Researcher: The binder covers a mostly helical surface of an ATPase from Pseudomonadota, where exposed hydrophobic side chains lie among charged ones.

The target sequence is MDRFVVISGCSGGGKSTLLAELRRQGHVVIEEPGRRVVQAEDRTGGQAVPWIDMAAFLRRVIATARHDHATAHAGNGQWVFFDRGLVDAAAALQELTGEPLLTMLGQRYRYHRRVFLAPPWPEIYKQDRERRHGIRAARTEYQRLQKAYPALGYEVSLLPKVSVLERADFVLSTLSDLS

The starting minibinder is MKLLSDSGRRIILDLFEQFEGDGGFLDDLLRRHPPHIRRQLTAAPDDATPHERRFRRRILRRIDRVEREAR

Structure prediction before any mutation:
């Protein structure tokens, strides 16, 4: 568990490139559950996909993330990086249904205390600062994650807007400092 | 059918971005459910980035192509 590190945040923020680099350096990377759920539903003709039944999709994502958590292993000196965590799907499902799932599931399935979030990579527009209301429309899963992880006792680090090698160094040095 | 929230529609876009790679898997998904997917992608939020707008248009054009090929 203390070797299970969540990397999450917005798509397009360089998360996949960072995960590929961490895998290249010899760490384990667990693929995002959502993609695998869609692939499985496609094979069986199932309806648990977001454009048909988002709640069913998210429940399947949670089930897949639980399995990943139970079966993941780190070798000596390795970290296990999860491309999104169970908390991500639980927060989304709680927002969708109103069910108090985040605390129940998030306390049971623990990851390393430090979570890394990829912020939106495009800089804040000058227009965004000049439009005092623009941030409302930018409410995203990213903002939900920034609330959800700390509410479960995690410490969040925002990935810096730097090269992929520097991002990997940031992640690994942060984790090394905490061991 | 109900439109998902902005956050729900972004889950869909994130998945399609992941599938926009090798193979025809994205085309198979788009072929299976074109009206459902089109409905969720047509309404762009006011604050959509240029990247998101281009991506939505690319997927919608891809749906149009898949539907033409099925005729």
């Amino acid at each position: 568990m203390d070797r299970f590190v969540v990397i999450s945040g917005c798509s397009g923020g360089g998360k996949s490139t960072l995960l590929a680099e961490l895998r290249r350096q010899g760490h384990v990377v667990i693929e995002e559950p959502g993609r695998r759920v869609v692939q499985a539903e496609d094979r069986t003709g199932g309806q648990a996909v977001p454009w048909i039944d988002m709640a069913a999709f998210l429940r399947r994502v949670i089930a897949t993330a639980r399995h990943d958590h139970a079966t993941a292993h780190a070798g000596n000196g390795q970290w296990v990086f999860f491309d999104r965590g169970l908390v991500d799907a639980a927060a989304a499902l709680q927002e969708l249904t109103g069910e108090p799932l985040l605390t129940m599931l998030g306390q049971r399935y623990r990851y390393h205390r430090r979570v890394f979030l990829a912020p939106p990579w495009p800089e804040i527009y000058k227009q965004d600062r000049e439009r005092r209301h623009g941030i409302r429309a930018a409410r995203t899963e990213y903002q939900r994650l920034q609330k959800a992880y700390p509410a479960l006792g995690y410490e969040v680090s925002l990935l810096p807007k730097v090269s992929v090698l520097e991002r990997a160094d940031f992640v690994l040095s942060t984790l090394s400092d905490l061991s | 059918m109900k439109l998902l929230s902005d956050s729900g529609r972004r889950i869909i876009l994130d998945l399609f971005e992941q599938f926009e790679g090798d193979g025809g898997f994205l085309d198979d998904l788009l072929r299976r459910h074109p009206p459902h997917i089109r409905r969720q992608l047509t309404a762009a939020p006011d604050d959509a980035t240029p990247h998101e707008r281009r991506f939505r248009r690319r997927i919608l054009r891809r749906i149009d192509r898949v539907e033409r090929e099925a005729r």

How do they meet?

Modeller: The binder's first two helices cover target V38, P50, W51 and M54, with target R35 and D42 alongside. Every structure and binding effect here is a computed estimate, with nothing measured. Each design is compared with the template, the best so far.

Researcher: How does S5P/D28R/E69A fare against the starting design?

Modeller: It is predicted to fare better and becomes the template. Binder R28, in helix 2, forms a salt bridge with target D42, whose charge would repel the old aspartate. Binder P5, in a loop, gains contact with target L96, while position 69 stays off the interface. Either new contact could help.

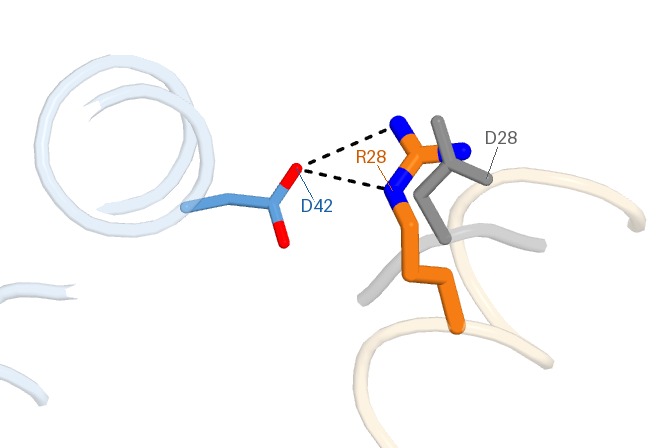
D28R beside target D42, with the old side chain gray, the new one orange and target residues blue. Throughout, dashed lines are the polar contacts of just the one model drawn; the text counts only contacts that most of the models share.

Researcher: Does F19Y/Q40A lose or gain affinity?

Modeller: It loses a great deal of predicted affinity, and no reliable binding arrangement emerges. In the template, binder F19 in helix 1 rests against target R35, V38 and Q39, while binder Q40 has no lasting contact. Tyrosine's hydroxyl may be hard to accommodate there.

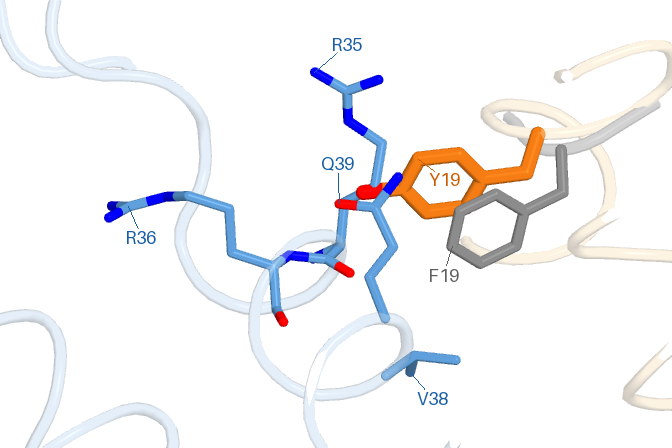
F19Y laid onto the earlier design's pose, with target R35, R36, V38 and Q39.

Researcher: Is F25H/L29I worth pursuing?

Modeller: No, it is predicted to bind worse. In helix 2, binder F25 covers target V38, Q39 and D42, but histidine keeps only Q39. Binder L29 reaches target V38, D42 and W51, but isoleucine keeps only W51. Binder R32 also loses its salt bridge to target D42. A smaller polar ring and an earlier-branching side chain probably cover this patch less well.

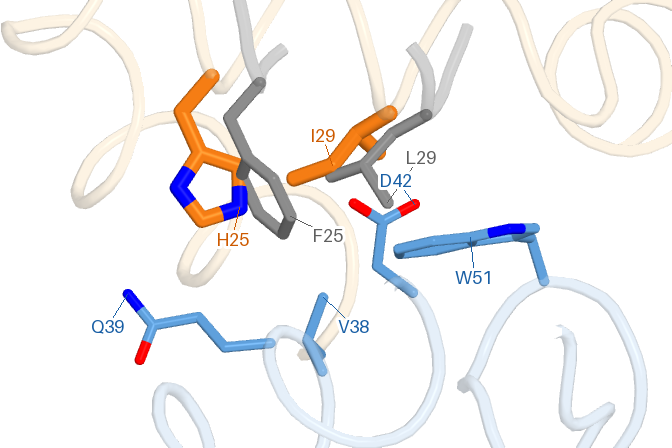
F25H/L29I with target V38, Q39, D42 and W51.

Researcher: Judge F19E/D47S/P50T/H51Y: does binding drop?

Modeller: Yes, predicted binding drops steeply, with no dependable placement of the binder. The template's loop residue D47 touches target A137, while its P50 and H51 in helix 3 make no steady contact. I suspect position 19, where a charge replaces the ring covering target V38, though the replacements cannot be separated.

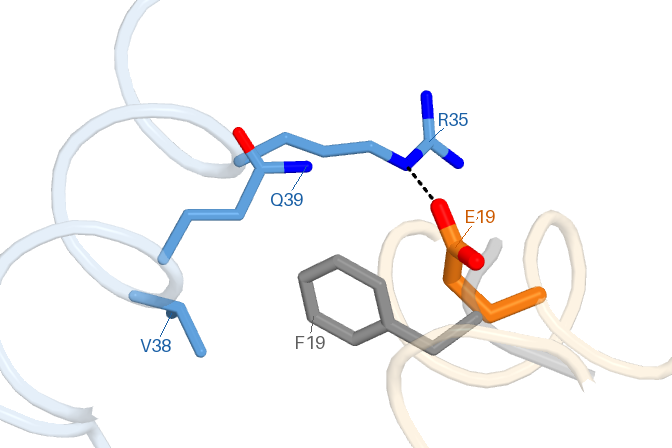
F19E with target R35, V38 and Q39.

Researcher: If Q18S/H51Q were the only difference, would binding remain the same?

Modeller: No, it is expected to increase, and this becomes the template. Binder Q18 simply lies against target R35, whereas serine hydrogen-bonds to it, including through the backbone. Binder L15 now reaches that arginine too. Position 51 has no steady contact before or after, so the smaller serine plausibly helps by letting helix 1 settle closer.

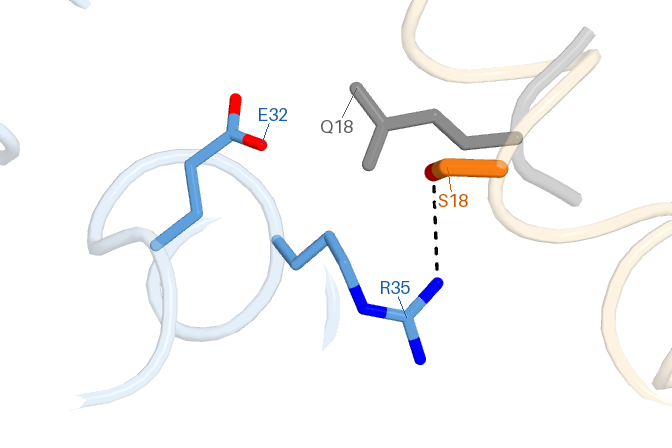
Q18S with target E32 and R35.

Researcher: How does D14A/L29A/P50K compare with the template?

Modeller: It fares worse in the prediction. Alanine at binder 29 leaves target V38 and only grazes W51. Alanine at binder 14 removes a like charge near target E141, but also a hydrogen bond to target S11. Binder 50 loses target E130, and binder L15 loses target R35. The lost contacts apparently outweigh any relief from repulsion.

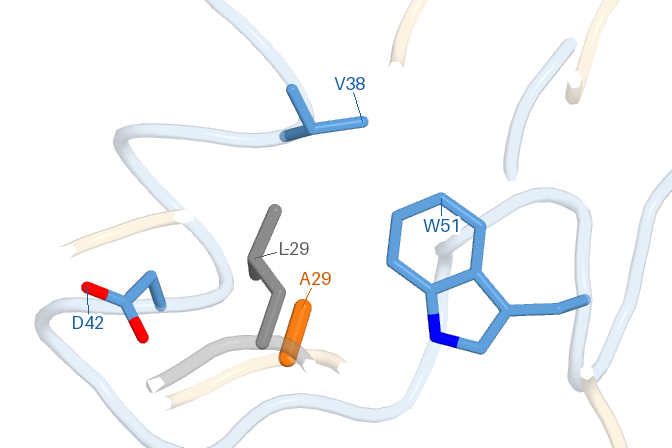
L29A with target V38, D42 and W51.

Researcher: Is affinity gained or lost with I12F/F19D/R32N?

Modeller: Much is lost, by prediction, and the binder has no trustworthy position. Binder I12 normally sits on target P50 and W51, where phenylalanine may be too bulky. Aspartate removes the ring at binder 19, and asparagine cannot reproduce binder R32's salt bridge with target D42. Any of these could be responsible.

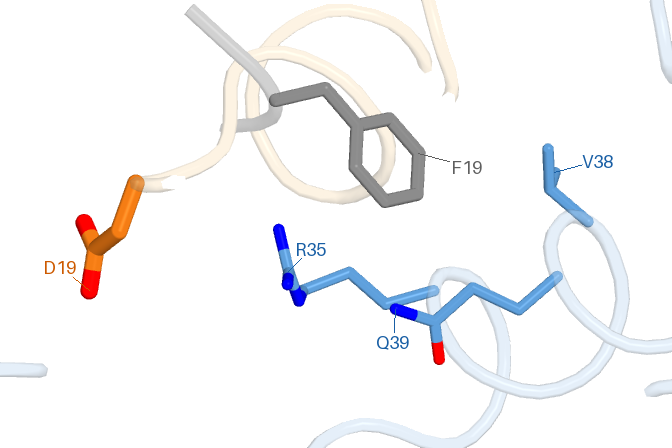
F19D laid onto the earlier design's pose, with target R35, V38 and Q39.

Researcher: Does R32M/I37K merit pursuing?

Modeller: No, modelled binding is far worse. Binder R32 holds target D42 by a salt bridge and a hydrogen bond to its backbone, and touches G45. Uncharged methionine merely brushes D42. Binder I37 rests on target W51, which lysine abandons. The binder shifts, and its L41 finds W51, but its M1 loses W51 and I52 and its L29 loses V38. Helix 2 seems to lose both polar and hydrophobic support.

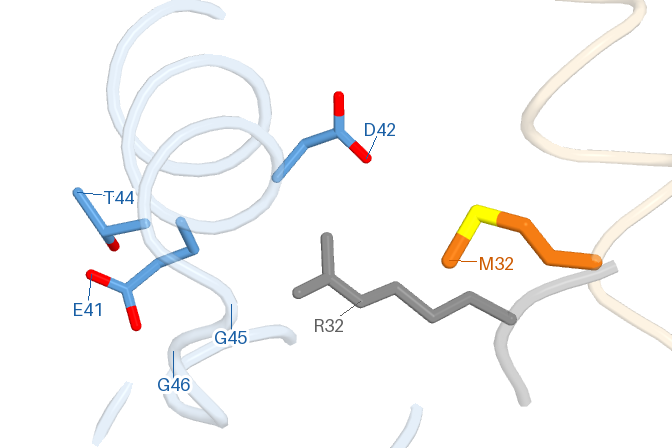
R32M with target E41, D42, T44, G45 and G46.

Researcher: Does binding drop with R28F/A48G?

Modeller: Yes, sharply in the prediction. Phenylalanine at binder 28 lies against target D42 but cannot pair with its charge. Binder 48 trades a faint contact with target H133 for one with R136, and glycine may loosen that loop. Binder P5 regains target L96, while binder H36 loses target I52. The missing salt bridge is a likely contributor.

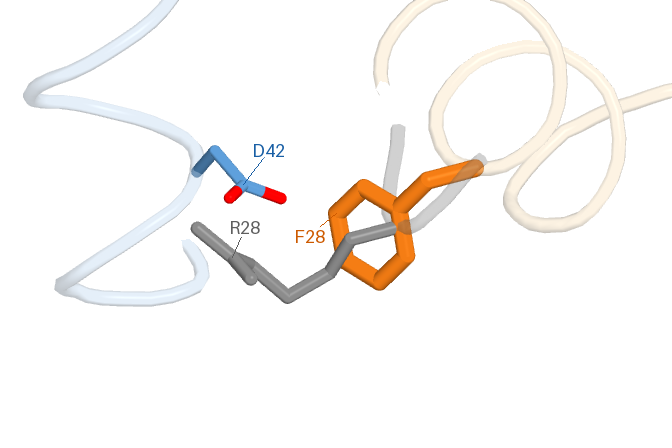
R28F with target D42.

Researcher: Would binding stay the same with F16L/P34A/D46E/P50A?

Modeller: No, computed binding increases, making this the template. Leucine at binder 16 keeps phenylalanine's contact with target W51, so an aromatic ring appears unnecessary there. Binder 34 remains off the interface, 46 loses a faint touch on target H133, and 50 loses target E130. Binder H33 also leaves target I52. These contacts do not explain the gain.

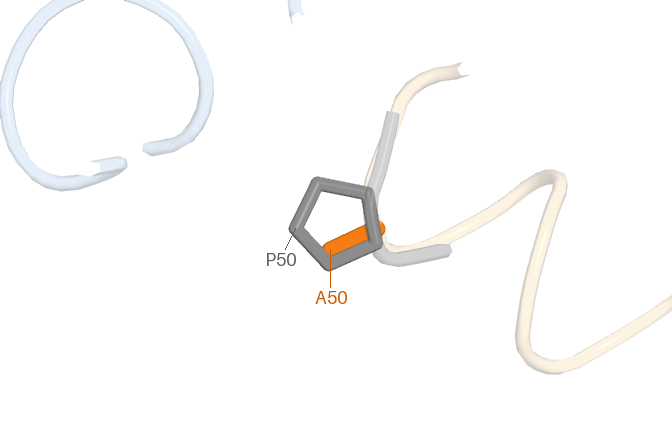
P50A, with the old binder laid onto the new pose and no target residue close enough to draw.

Researcher: How does R28Y/Q51V fare?

Modeller: Worse, as modelled. Tyrosine at binder 28 lies against target D42 and hydrogen-bonds to it, but the salt bridge is gone. Binder 51 moves from grazing target G12 and W121 to resting on R131 and R132. The binder shifts, losing the hydrogen bonds from its S18 to target R35 and its R32 to the D42 backbone, plus its F25 contact with target V38. As with phenylalanine, a neutral ring seems a poor substitute for arginine.

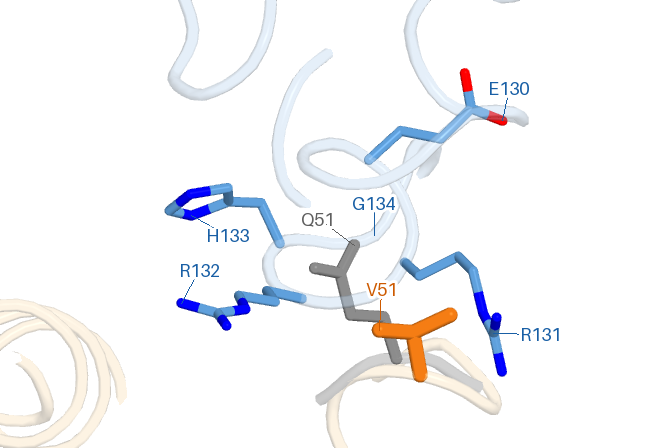
Q51V, with the old binder laid onto the new pose, beside target E130, R131, R132, H133 and G134.

Researcher: Does R54G/R71A lose or gain affinity?

Modeller: Neither, to judge by the prediction, so the template stays. Binder 54 in helix 3 and 71 at the chain's end have no steady target contact before or after, which probably makes their charges dispensable.

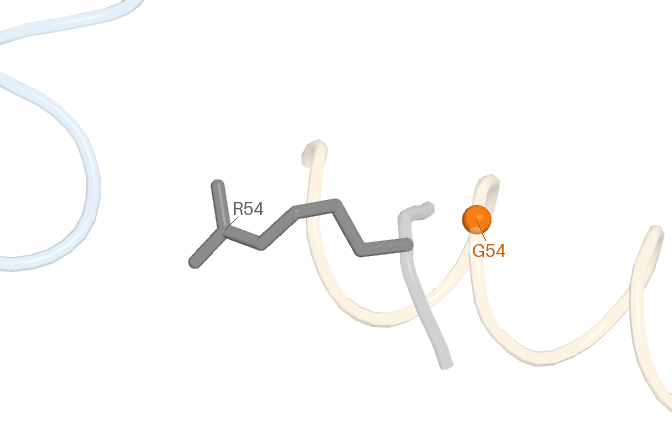
R54G, with no target residue close enough to draw.

Researcher: Is S7Y/F19L/H33I/T49R worth taking further?

Modeller: No, it is expected to bind far worse. Tyrosine at binder 7 spreads over target A92, E95 and R144 but gives up serine's hydrogen bond to E95. Leucine at binder 19 keeps target R35 and loses V38 and Q39, suggesting that hydrophobicity alone is insufficient there. Binder 33 stays on target W51, and 49 moves from target I124 to G134. Binder M1 loses target I52, L16 loses target W51, and S18 loses a hydrogen bond to target R35.

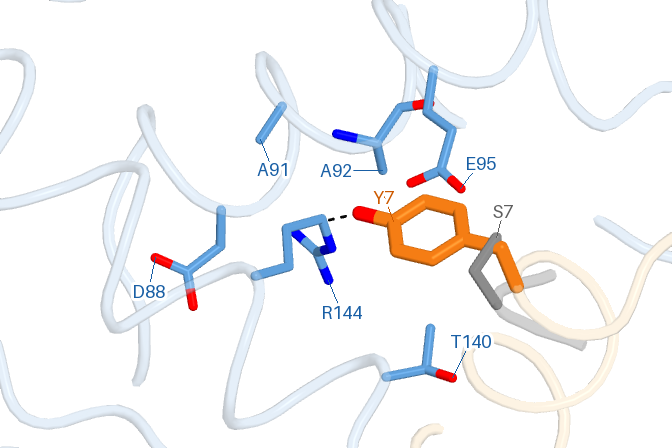
S7Y with target D88, A91, A92, E95, T140 and R144.

Researcher: Judge R10H/F25H/R32H: does binding fall?

Modeller: Yes, the predicted binding falls. Binder 10 keeps target A137 and adds T140, but histidine at 25 hardly reaches target Q39, and histidine at 32 offers target D42 a hydrogen bond without a salt bridge. The binder shifts: its D22 pairs with target R35 as its S18 loses grip there, and its L29 trades target W51 for D42. Weaker anchoring of helix 2 may be the cause.

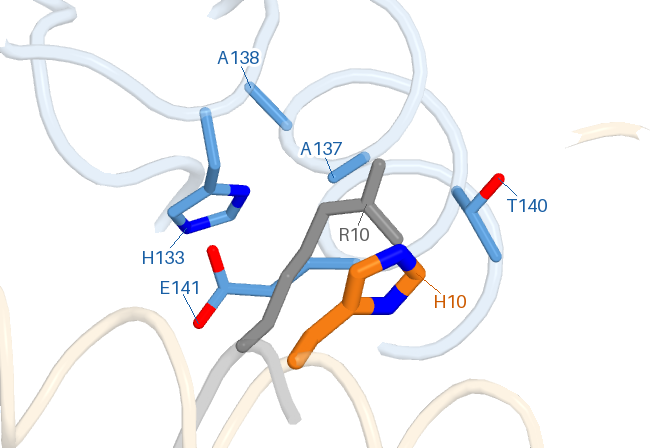
R10H with target H133, A137, A138, T140 and E141.

Researcher: With only E17L/T49I changed, would binding remain the same?

Modeller: Yes, it is predicted to stay about level, and the template is kept. Binder 17 gives up a hydrogen bond to target S11, and binder loop position 49 leaves target I124. Both contacts appear to contribute little.

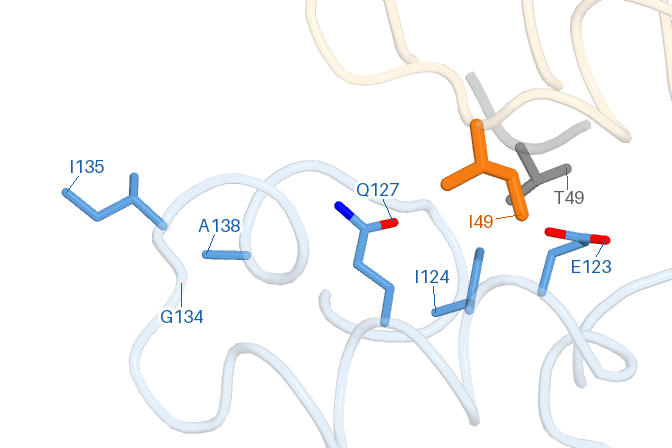
T49I with target E123, I124, Q127, G134, I135 and A138.

Researcher: How does I12V/S18Q/R32K/R53A compare?

Modeller: It is predicted to fare worse. The shorter valine at binder 12 keeps target P50 but loses W51. Glutamine at 18 hydrogen-bonds to target E32 instead of R35. Lysine at 32 preserves the salt bridge to target D42 but lacks arginine's bond to its backbone. Position 53 stays out of contact, while binder L15 loses target R35 and M1 loses target I52. Several conservative replacements may add up.

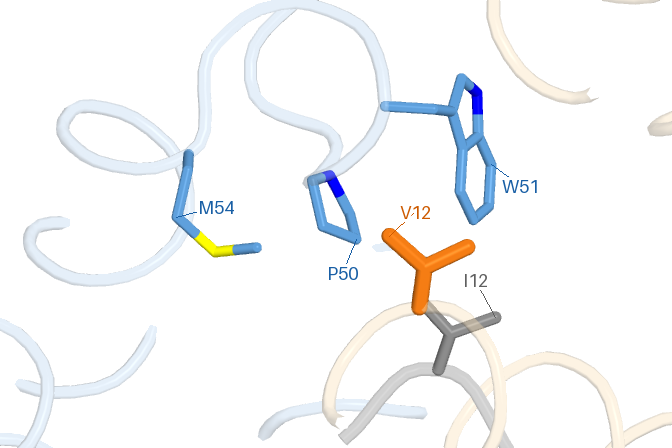
I12V with target P50, W51 and M54.

Researcher: Does R10F/L15D/L29F gain or lose affinity?

Modeller: It loses heavily in predicted affinity and binds in a different arrangement. Binder L15 nestles among target G34, R35, V38, P50 and F57, whereas aspartate only skims W51. Burying a charge in that largely hydrophobic pocket is probably costly. Binder 10 also leaves target A137, and phenylalanine at 29 keeps target W51 but swaps V38 for I52.

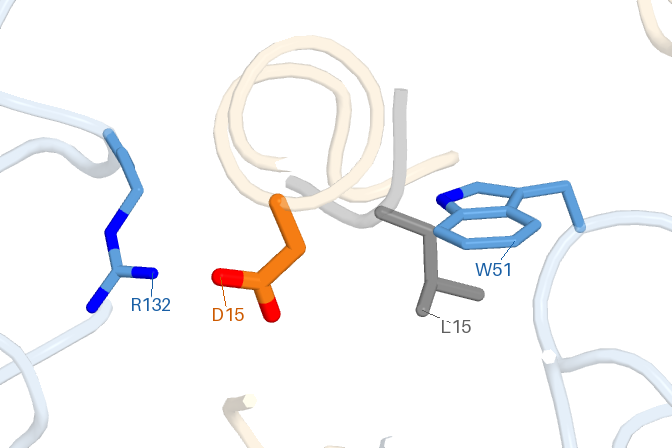
L15D, with the old binder laid onto the new pose, beside target W51 and R132.

Researcher: Which design is best overall?

Modeller: The one combining S5P/D28R/E69A, Q18S/H51Q and F16L/P34A/D46E/P50A. It is predicted to bind far better than the start, with a confidently modelled interface.

Its sequence is MKLLPDSGRRIILDLLESFEGDGGFLDRLLRRHAPHIRRQLTAAPEDATAQERRFRRRILRRIDRVERAAR

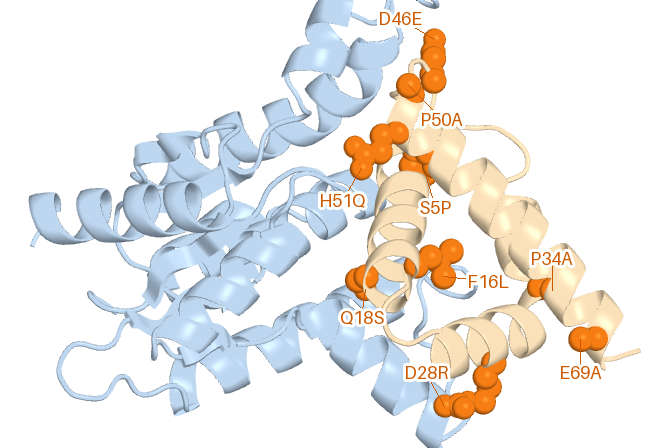
The final complex, with the target pale blue, the binder pale orange and side chains that differ from the start as orange spheres.

Researcher: What does this target want from a binder?

Modeller: The predictions favor hydrophobic cover for target V38, P50 and W51, with well-matched polar partners beside it, though every inference comes from grouped replacements. On the binder, that means leucine at 15 in the pocket, phenylalanines at 19 and 25 over target V38 and Q39, and aliphatic I12, L16, L29 and I37 around target W51. They also favor a small serine at binder 18 for target R35, and arginines at 28 and 32 for target D42. Binder 17, 49, 54 and 71 appear tolerant. They argue against charges at binder 15, 19 or 37, trimming 12 or 29, histidine at 25, neutral partners for target D42, and even close substitutes for binder F19.